# Reading an antibody interface with a DUF86 protein

The target is a DUF86 domain-containing protein from an unclassified Sulfuricurvum. The site is largely helical, mixing aromatic and aliphatic side chains with acidic and basic ones.

Target sequence: MYDEKNLIYIMTMLECSEKVWIYSGKYKTANDFIWADEQQPLNGVISLFIAIGEESKKIDQNLKQDISTQMDWASVAGIRDKISHDYRGIDEAILWNTIKRELVILKNALVEMVALINPSKEILDAFLDSPYYRHLGYLRQ

Starting antibody Fv: VH: QVQLVQSGAEVKKPGASVKVSCKAFGYTFTKYYIHWVRQAPGQGLEWVGWINPYNGITNYAQKFQGRVTMTRDTSISTAYMELSRLRSDDTAVYYCARYDIDITDLDIWGQGTMVTVSS VL: DIQMTQSPSSVSASVGDRVTIACRASESVYWALNWYQQRPGKAPQLLIYAADDLQSGVPSRFSGSGSGTDFTLTINSLQPEDFATYYCQQNGYYPETFGGGTKLEIK

Modelled complex:
Amino acid sequence: MYDEKNLIYIMTMLECSEKVWIYSGKYKTANDFIWADEQQPLNGVISLFIAIGEESKKIDQNLKQDISTQMDWASVAGIRDKISHDYRGIDEAILWNTIKRELVILKNALVEMVALINPSKEILDAFLDSPYYRHLGYLRQ
Amino acid sequence: QVQLVQSGAEVKKPGASVKVSCKAFGYTFTKYYIHWVRQAPGQGLEWVGWINPYNGITNYAQKFQGRVTMTRDTSISTAYMELSRLRSDDTAVYYCARYDIDITDLDIWGQGTMVTVSS
Amino acid sequence: DIQMTQSPSSVSASVGDRVTIACRASESVYWALNWYQQRPGKAPQLLIYAADDLQSGVPSRFSGSGSGTDFTLTINSLQPEDFATYYCQQNGYYPETFGGGTKLEIK
Repeated sequence: MYDEKNLIYIMTMLECSEKVWIYSGKYKTANDFIWADEQQPLNGVISLFIAIGEESKKIDQNLKQDISTQMDWASVAGIRDKISHDYRGIDEAILWNTIKRELVILKNALVEMVALINPSKEILDAFLDSPYYRHLGYLRQ
Repeated sequence: QVQLVQSGAEVKKPGASVKVSCKAFGYTFTKYYIHWVRQAPGQGLEWVGWINPYNGITNYAQKFQGRVTMTRDTSISTAYMELSRLRSDDTAVYYCARYDIDITDLDIWGQGTMVTVSS
Repeated sequence: DIQMTQSPSSVSASVGDRVTIACRASESVYWALNWYQQRPGKAPQLLIYAADDLQSGVPSRFSGSGSGTDFTLTINSLQPEDFATYYCQQNGYYPETFGGGTKLEIK
């Protein structure tokens, strides 16, 4: 069985992923997103990627090993560094590809982990009723 | 070569159950989810659910919850879908398909199994 | 459930024509939108994933575009083998759902 403490990390990463899409979803190009509103959306997304990377490190190794995905958890942990270069640059192509394609791979892996943990309806509803996890209604049974 | 081969057509009466098999070839069976999708005659596609063959965890569309059971036998690389308490509106072709995480979608499909429910 | 609405439900076209097919989601699926081709009596085949990524082995005359709720499949210079039914599908949220299909017929 899996420790239910992992739910905190997984739910946080799922909410951060939804917010990345909310913050970026109204822009048609990476360039429009990067330069919008004094870069406030970009900075919000970078902060969300930092949180995703940090929470991913806390997930128990047995849970990571037991999903069927070929998720590179080291790459998830370093997701922010992959997007930002040492000399203060945003790799536009990596950023946009991460948002459009790679993040949904992560979401699917995290949803599988919730299924593996198999929390009671009461525990799951307690997360979903929290304002911190307001965009995760699709998990409700 | 990578392929999914399904069991043959079934004719059932209302109230019975059917179990469709889906055998995987040419890849590591436990590395990919198996999805089940059905198509009633002349109709579109409807998602039934998936199974993770590695650990046996399933996710069913709520419409089928309580009537569908997905299982697998990793020793013969075979997934199964059983649908119980059959009704005439369960008449459909049932497909299994492999979920490829890298493209986040279904890349290889079985040939389909026609299940006919008639009195 | 997220409803996927395709239009048109059918289209007649000639070899060499350019055809566009629309798909609308009832709620945003961001980029989690896929396109399938199904020939009569055959299983569906994946054409496009992640809204605009071409599946391996699919000819470049196929393209996808859109995000959020509004998506388009475009077939440039139709070939005889392209006459089939086309489905969009969202896989961002459970249950996964398909559009009603667009039947492409030879004129």

All structures and outcomes here are computed predictions about the interface, not measurements. H: and L: mark the binder's heavy and light chains, each numbered sequentially, and target residues have no prefix. Each mutant is made from the running best, initially the starting design.

## L:Trp31Asp

Problem: In CDR-L1, L:Trp31 rests against Trp21, Trp96, Ile99 and Lys100. Consider aspartate here. Does it raise, lower, or preserve predicted binding?

Solution: It lowers it sharply, leaving no reliable pose. A small, charged side chain probably cannot replace a broad ring on this largely nonpolar patch.

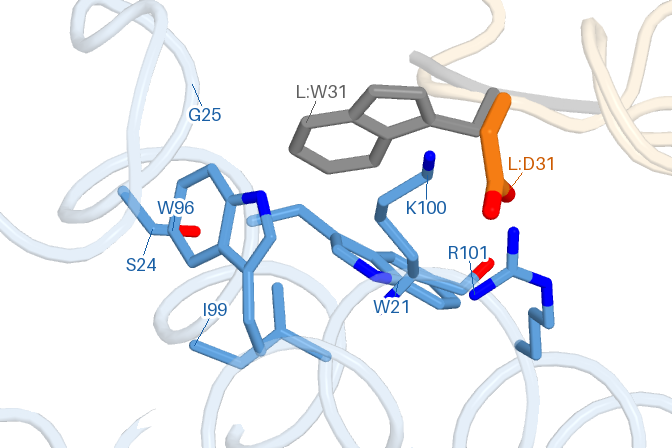
L:Trp31Asp overlaid on the earlier pose, with the old side chain gray, the new one orange, and target residues including Trp21 and Trp96 blue. In every panel, a dashed line is a polar contact in that particular model; the text counts only contacts that most of the models share.

## H:Asn52Tyr + H:Thr104Leu + L:Tyr30His

Problem: H:Asn52 hydrogen-bonds to Glu112, H:Thr104 touches Val104 and Ile105, and L:Tyr30 lies against Trp21. What's the verdict on changing all three?

Solution: Unfavourable, with weaker predicted binding and an uncertain pose. Losing the asparagine's hydrogen bond may contribute, but the changes cannot be separated.

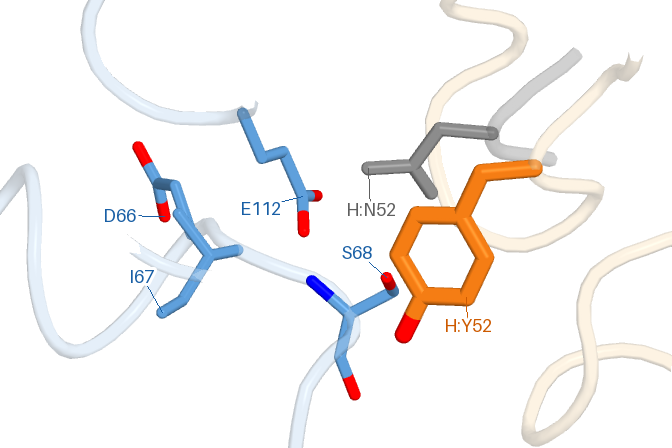
H:Asn52Tyr with Asp66, Ile67, Ser68 and Glu112.

## H:Lys31Thr + H:Thr104His + L:Asp52Val

Problem: H:Lys31 grazes Ser68 and Gln70, H:Thr104 meets Val104 and Ile105, and L:Asp52 forms a salt bridge with Lys100. Where does this mutant land relative to the running best?

Solution: Far below it in the predictions, with no trustworthy placement. Valine cannot keep the salt bridge, which is one possible cause.

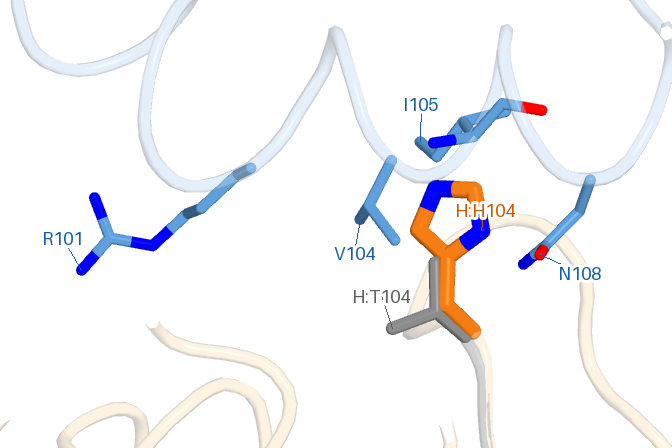
H:Thr104His overlaid on the earlier pose, with Val104, Ile105 and Asn108.

## L:Tyr30Ile

Problem: L:Tyr30, in CDR-L1, leans on Trp21. Does isoleucine weaken or strengthen predicted binding?

Solution: It weakens it, and the new contacts are unresolved. Isoleucine is hydrophobic, but may fit tryptophan less well than a flat ring does.

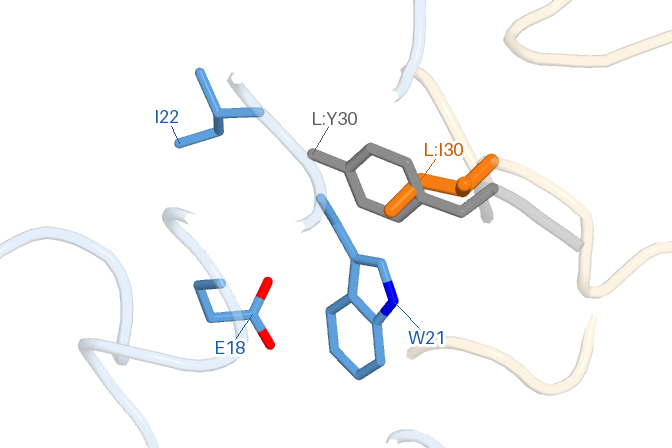
L:Tyr30Ile with Glu18, Trp21 and Ile22.

## L:Tyr30Asp

Problem: Take the same tyrosine beside Trp21. What's aspartate likely to do to binding?

Solution: Likely diminish it greatly; the model settles on no dependable pose. Aspartate offers little packing surface and might also repel nearby Glu18.

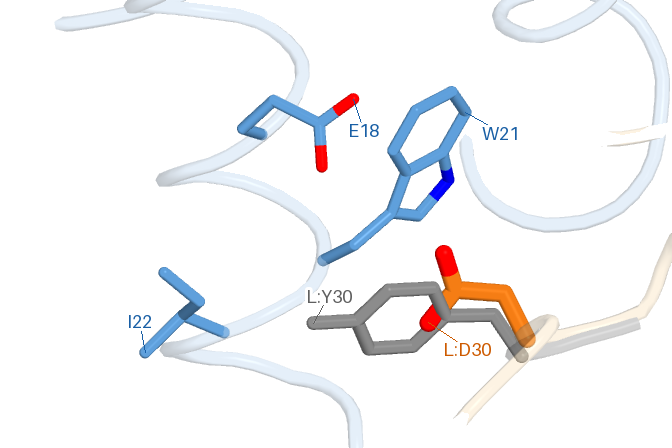
L:Tyr30Asp overlaid on the earlier pose, with Glu18, Trp21 and Ile22.

## H:Tyr33Asn + L:Asp52Arg + L:Gly92Ser

Problem: H:Tyr33 touches Ser68 and hydrogen-bonds to Glu112, L:Asp52 pairs with Lys100, and the L:Gly92 backbone hydrogen-bonds to Lys107. Do these changes raise, lower, or preserve predicted binding?

Solution: They lower it steeply, and the pose is in doubt. Arginine facing Lys100 could turn attraction into repulsion, though that change is not isolated.

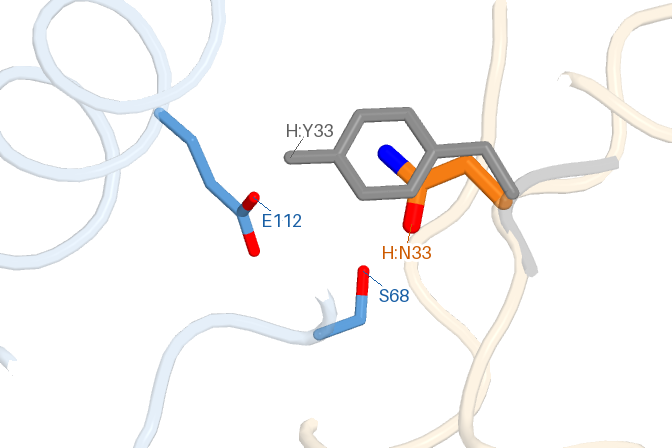
H:Tyr33Asn overlaid on the earlier pose, with Ser68 and Glu112.

## H:Asn52Arg + H:Thr104Arg + L:Tyr94Arg

Problem: H:Asn52 bonds to Glu112, H:Thr104 sits against Val104 and Ile105, and L:Tyr94 brushes Val111. What's the verdict on three arginines?

Solution: Very unfavourable, with much weaker predicted binding and no clear placement. Long, positive side chains may be hard to fit along a helix already carrying Arg101 and Lys107.

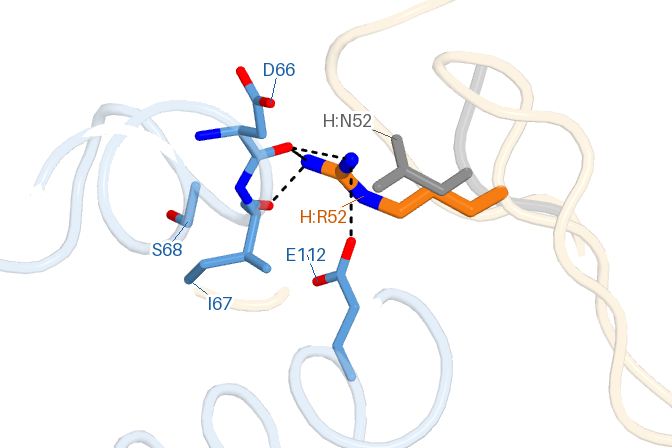
H:Asn52Arg with Asp66, Ile67, Ser68 and Glu112.

## H:Ile57Met + L:Gly92Asn + L:Tyr93Val

Problem: H:Ile57 contacts Ala115 and Leu116, and the L:Gly92 backbone bonds to Lys107. L:Tyr93 hydrogen-bonds to Glu18 and touches Tyr138. Where does this mutant land?

Solution: Far below the running best, with an unreliable predicted pose. Valine lacks tyrosine's ring and hydroxyl, which may explain part of the drop.

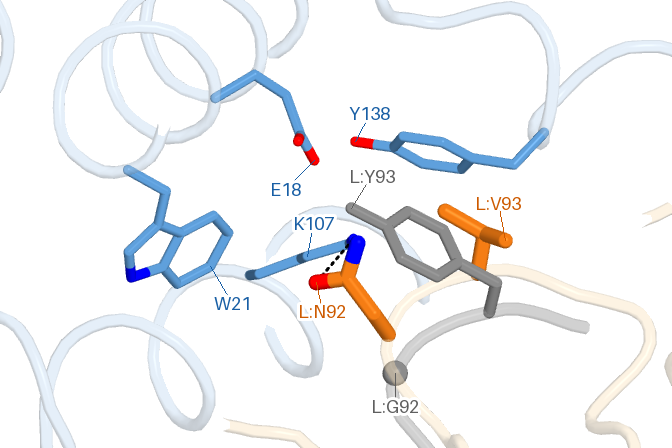
L:Tyr93Val and L:Gly92Asn with Glu18, Trp21, Lys107 and Tyr138.

## H:Tyr33Phe + L:Asp53Met + L:Gly92Asn

Problem: H:Tyr33 bonds to Glu112, L:Asp53 forms a salt bridge with Arg101, and the L:Gly92 backbone bonds to Lys107. Do these changes weaken or strengthen predicted binding?

Solution: They weaken it severely, leaving the contacts unreadable. The lost charge pair is one suspect, but either accompanying change could matter.

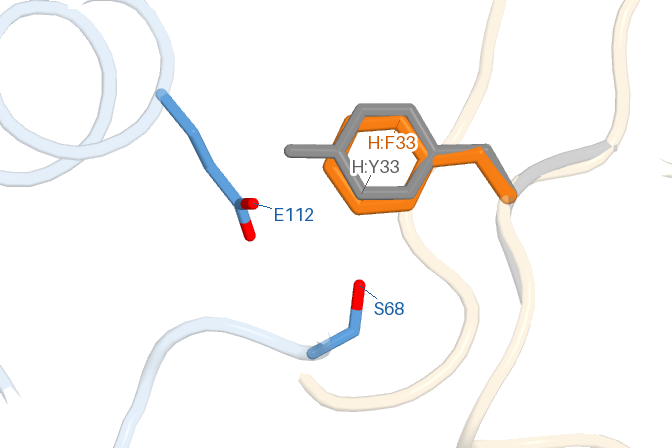
H:Tyr33Phe overlaid on the earlier pose, with Ser68 and Glu112.

## L:Tyr30Arg

Problem: Return to L:Tyr30 and its contact with Trp21. What's arginine likely to do to binding?

Solution: Likely diminish it greatly, with no convincing modelled pose. Arginine can stack on tryptophan, but apparently cannot stand in for this ring.

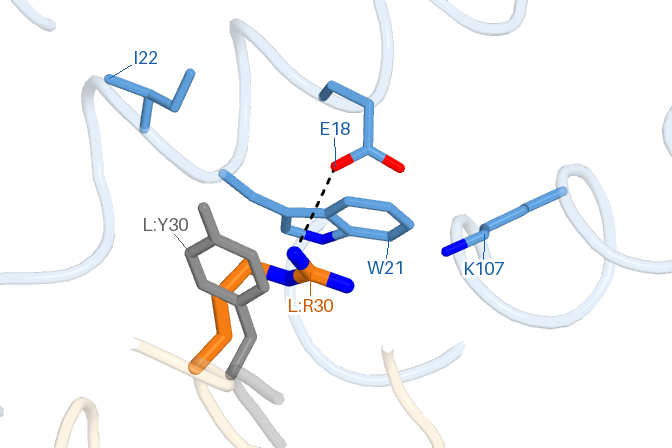
L:Tyr30Arg with Glu18, Trp21, Ile22 and Lys107.

## L:Tyr30Val

Problem: Consider valine in place of that tyrosine against Trp21. Does it raise, lower, or preserve predicted binding?

Solution: It lowers it sharply, and the placement is uncertain. Aliphatic and charged replacements both fall short, suggesting that tyrosine's size and shape matter.

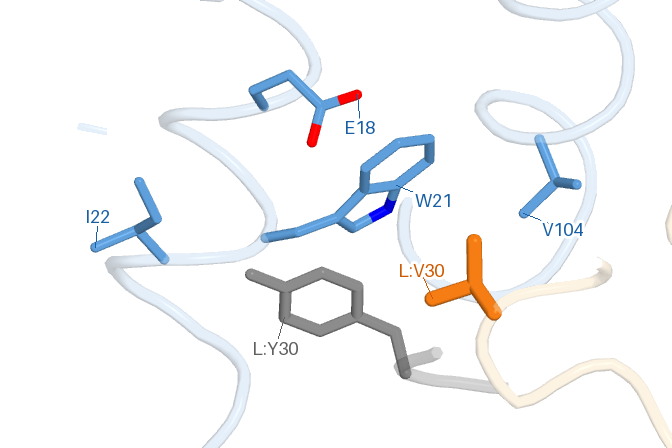
L:Tyr30Val with Glu18, Trp21, Ile22 and Val104.

## L:Glu96Phe

Problem: L:Glu96, in CDR-L3, has no consistent contact with the target. What's the verdict on phenylalanine?

Solution: Favourable: predicted binding improves, and this mutant replaces the starting design as the running best. Phenylalanine makes no lasting contact either, so contacts do not explain the gain. It might support the neighbouring loops.

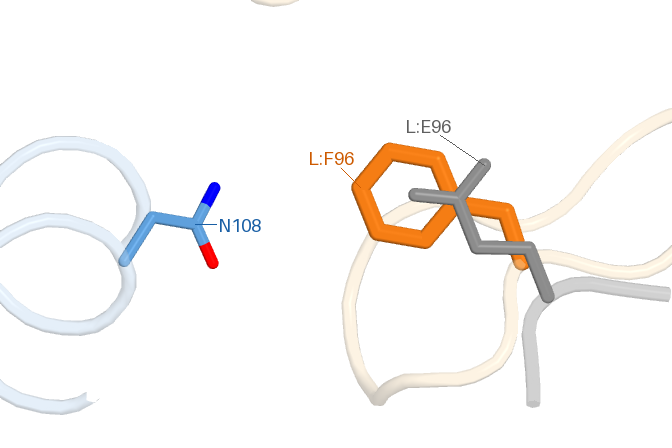
L:Glu96Phe with Asn108.

## H:Trp50Arg

Problem: H:Trp50, in CDR-H2, also lacks a persistent target contact. Where does the arginine mutant land relative to the running best?

Solution: Far below it, with no reliable predicted pose. Direct contacts offer no explanation, but perhaps the tryptophan helps hold the binding surface in shape.

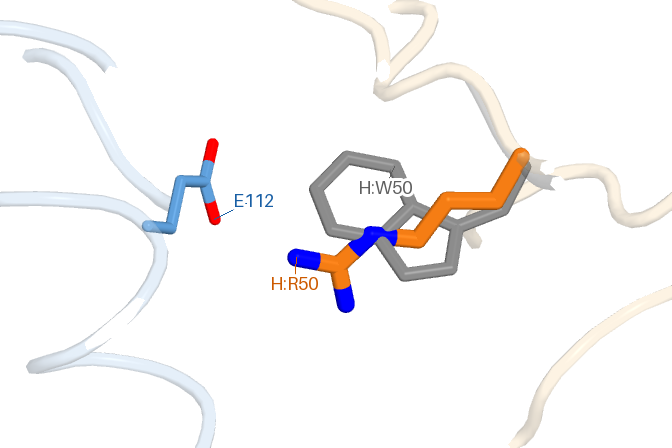
H:Trp50Arg overlaid on the earlier pose, with Glu112.

## H:Asp102Arg + H:Leu106Ala

Problem: In CDR-H3, H:Asp102 only grazes Ile105, and H:Leu106 has no regular target partner. Do these changes weaken or strengthen predicted binding?

Solution: They strengthen it greatly, and both join L:Glu96Phe in the running best. Arginine still just brushes Ile105, alanine gains no partner, and H:Ile101 loses its packing against Ile105. These contacts do not account for the gain; altered loop shape or charge might.

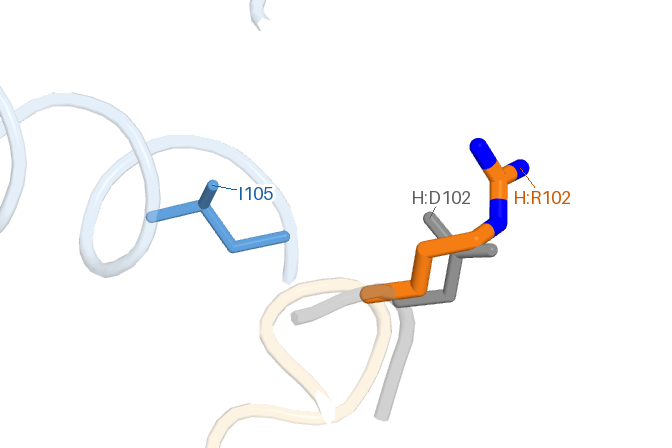
H:Asp102Arg with Ile105.

## H:Tyr33Asp + H:Tyr99Phe + L:Gly92Tyr

Problem: H:Tyr33 now touches Thr69 and bonds to Glu112, H:Tyr99 skims Asn108, and the L:Gly92 backbone bonds to Lys107. What are these changes likely to do to binding?

Solution: Diminish it, the model predicts. L:Tyr92 keeps the backbone bond, lies against Glu18 and Trp21, and hydrogen-bonds to Glu18, but L:Tyr93 loses its own hold on Glu18. H:Asp33 puts negative charge near Glu112, H:Asn55 loses its bond to that glutamate, and H:Phe99 has no stable contact. Repulsion and displaced bonds plausibly outweigh the added packing.

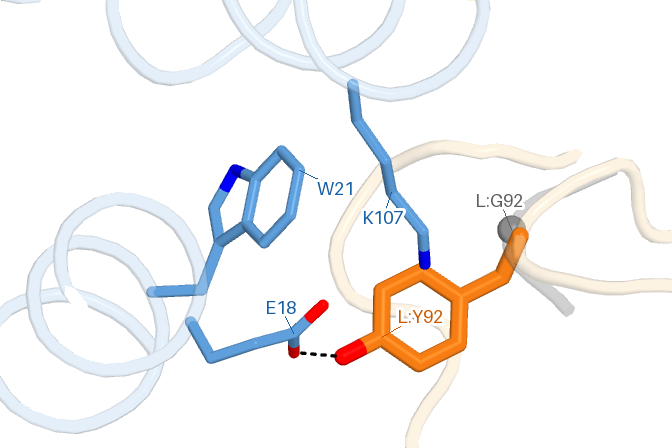
L:Gly92Tyr with Glu18, Trp21 and Lys107.

## L:Trp31Phe

Problem: L:Trp31 still spans Trp21, Trp96, Ile99 and Lys100. Consider phenylalanine. Does it raise, lower, or preserve predicted binding?

Solution: It lowers it. Phenylalanine loses Trp21 while keeping the other partners, and H:Ile101 regains Ile105. The smaller ring seems unable to cover the whole patch.

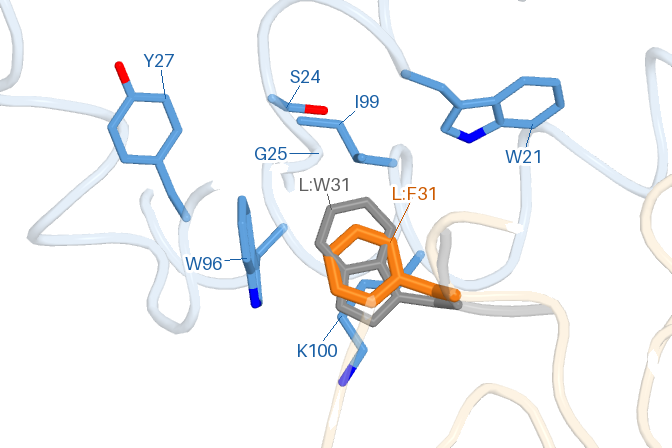
L:Trp31Phe with Trp21, Trp96, Ile99 and Lys100.

## H:Tyr33Leu + H:Thr104Phe + L:Gly92Gln

Problem: H:Tyr33 contacts Thr69 and bonds to Glu112, H:Thr104 rests on Ile105, and the L:Gly92 backbone bonds to Lys107. What's the verdict on this combination?

Solution: Favourable: predicted binding improves, and all three changes are kept. H:Phe104 lies against Asn108, L:Gln92 reaches Trp21 while retaining its backbone bond, and L:Tyr94 gains a hydrogen bond to Asn108. H:Leu33 has no consistent target contact. The new contacts may outweigh those lost, though no single change can take the credit.

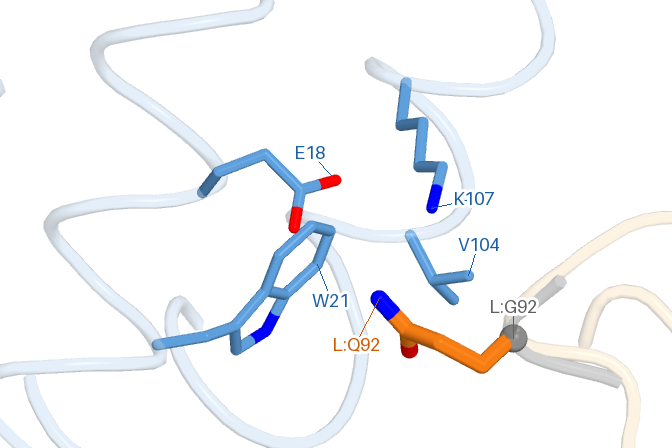
L:Gly92Gln with Glu18, Trp21, Val104 and Lys107.

## What this target wants from a binder

The best design overall carries H:Tyr33Leu + H:Asp102Arg + H:Thr104Phe + H:Leu106Ala + L:Gly92Gln + L:Glu96Phe. It ranks far above the start, with a confidently predicted interface.

Its sequence: VH: QVQLVQSGAEVKKPGASVKVSCKAFGYTFTKYLIHWVRQAPGQGLEWVGWINPYNGITNYAQKFQGRVTMTRDTSISTAYMELSRLRSDDTAVYYCARYDIRIFDADIWGQGTMVTVSS VL: DIQMTQSPSSVSASVGDRVTIACRASESVYWALNWYQQRPGKAPQLLIYAADDLQSGVPSRFSGSGSGTDFTLTINSLQPEDFATYYCQQNQYYPFTFGGGTKLEIK

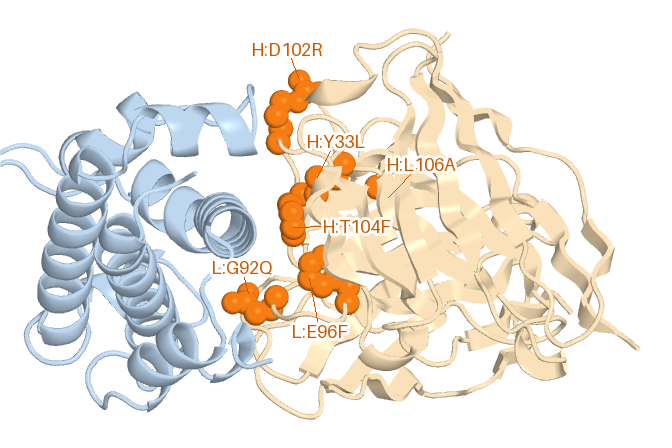
The final complex, with the target pale blue, the binder pale orange, and side chains that differ from the start as orange spheres.

On the light chain, the predictions favour large aromatics around Trp21: tyrosine at L:30 and tryptophan at L:31, which also reaches Trp96, Ile99 and Lys100. Acidic L:Asp52 and L:Asp53 complement Lys100 and Arg101, while L:Gln92, L:Tyr93 and L:Tyr94 hydrogen-bond to Lys107, Glu18 and Asn108 respectively.

On the heavy chain, the favoured design offers Glu112 the small amides of H:Asn52 and H:Asn55, and sets nonpolar H:Ile57 against Leu116 and H:Phe104 against Asn108. It keeps H:Trp50, which now packs against Glu112. Single changes support the preferences at L:30, L:31 and H:50, and for phenylalanine over glutamate at L:96; the others rest on combined changes or modelled contacts.

The predictions argue against shrinking or charging the CDR-L1 aromatics and, more tentatively, against placing like charges opposite Lys100 or Glu112. They also warn against assuming that a residue without target contacts is free to change.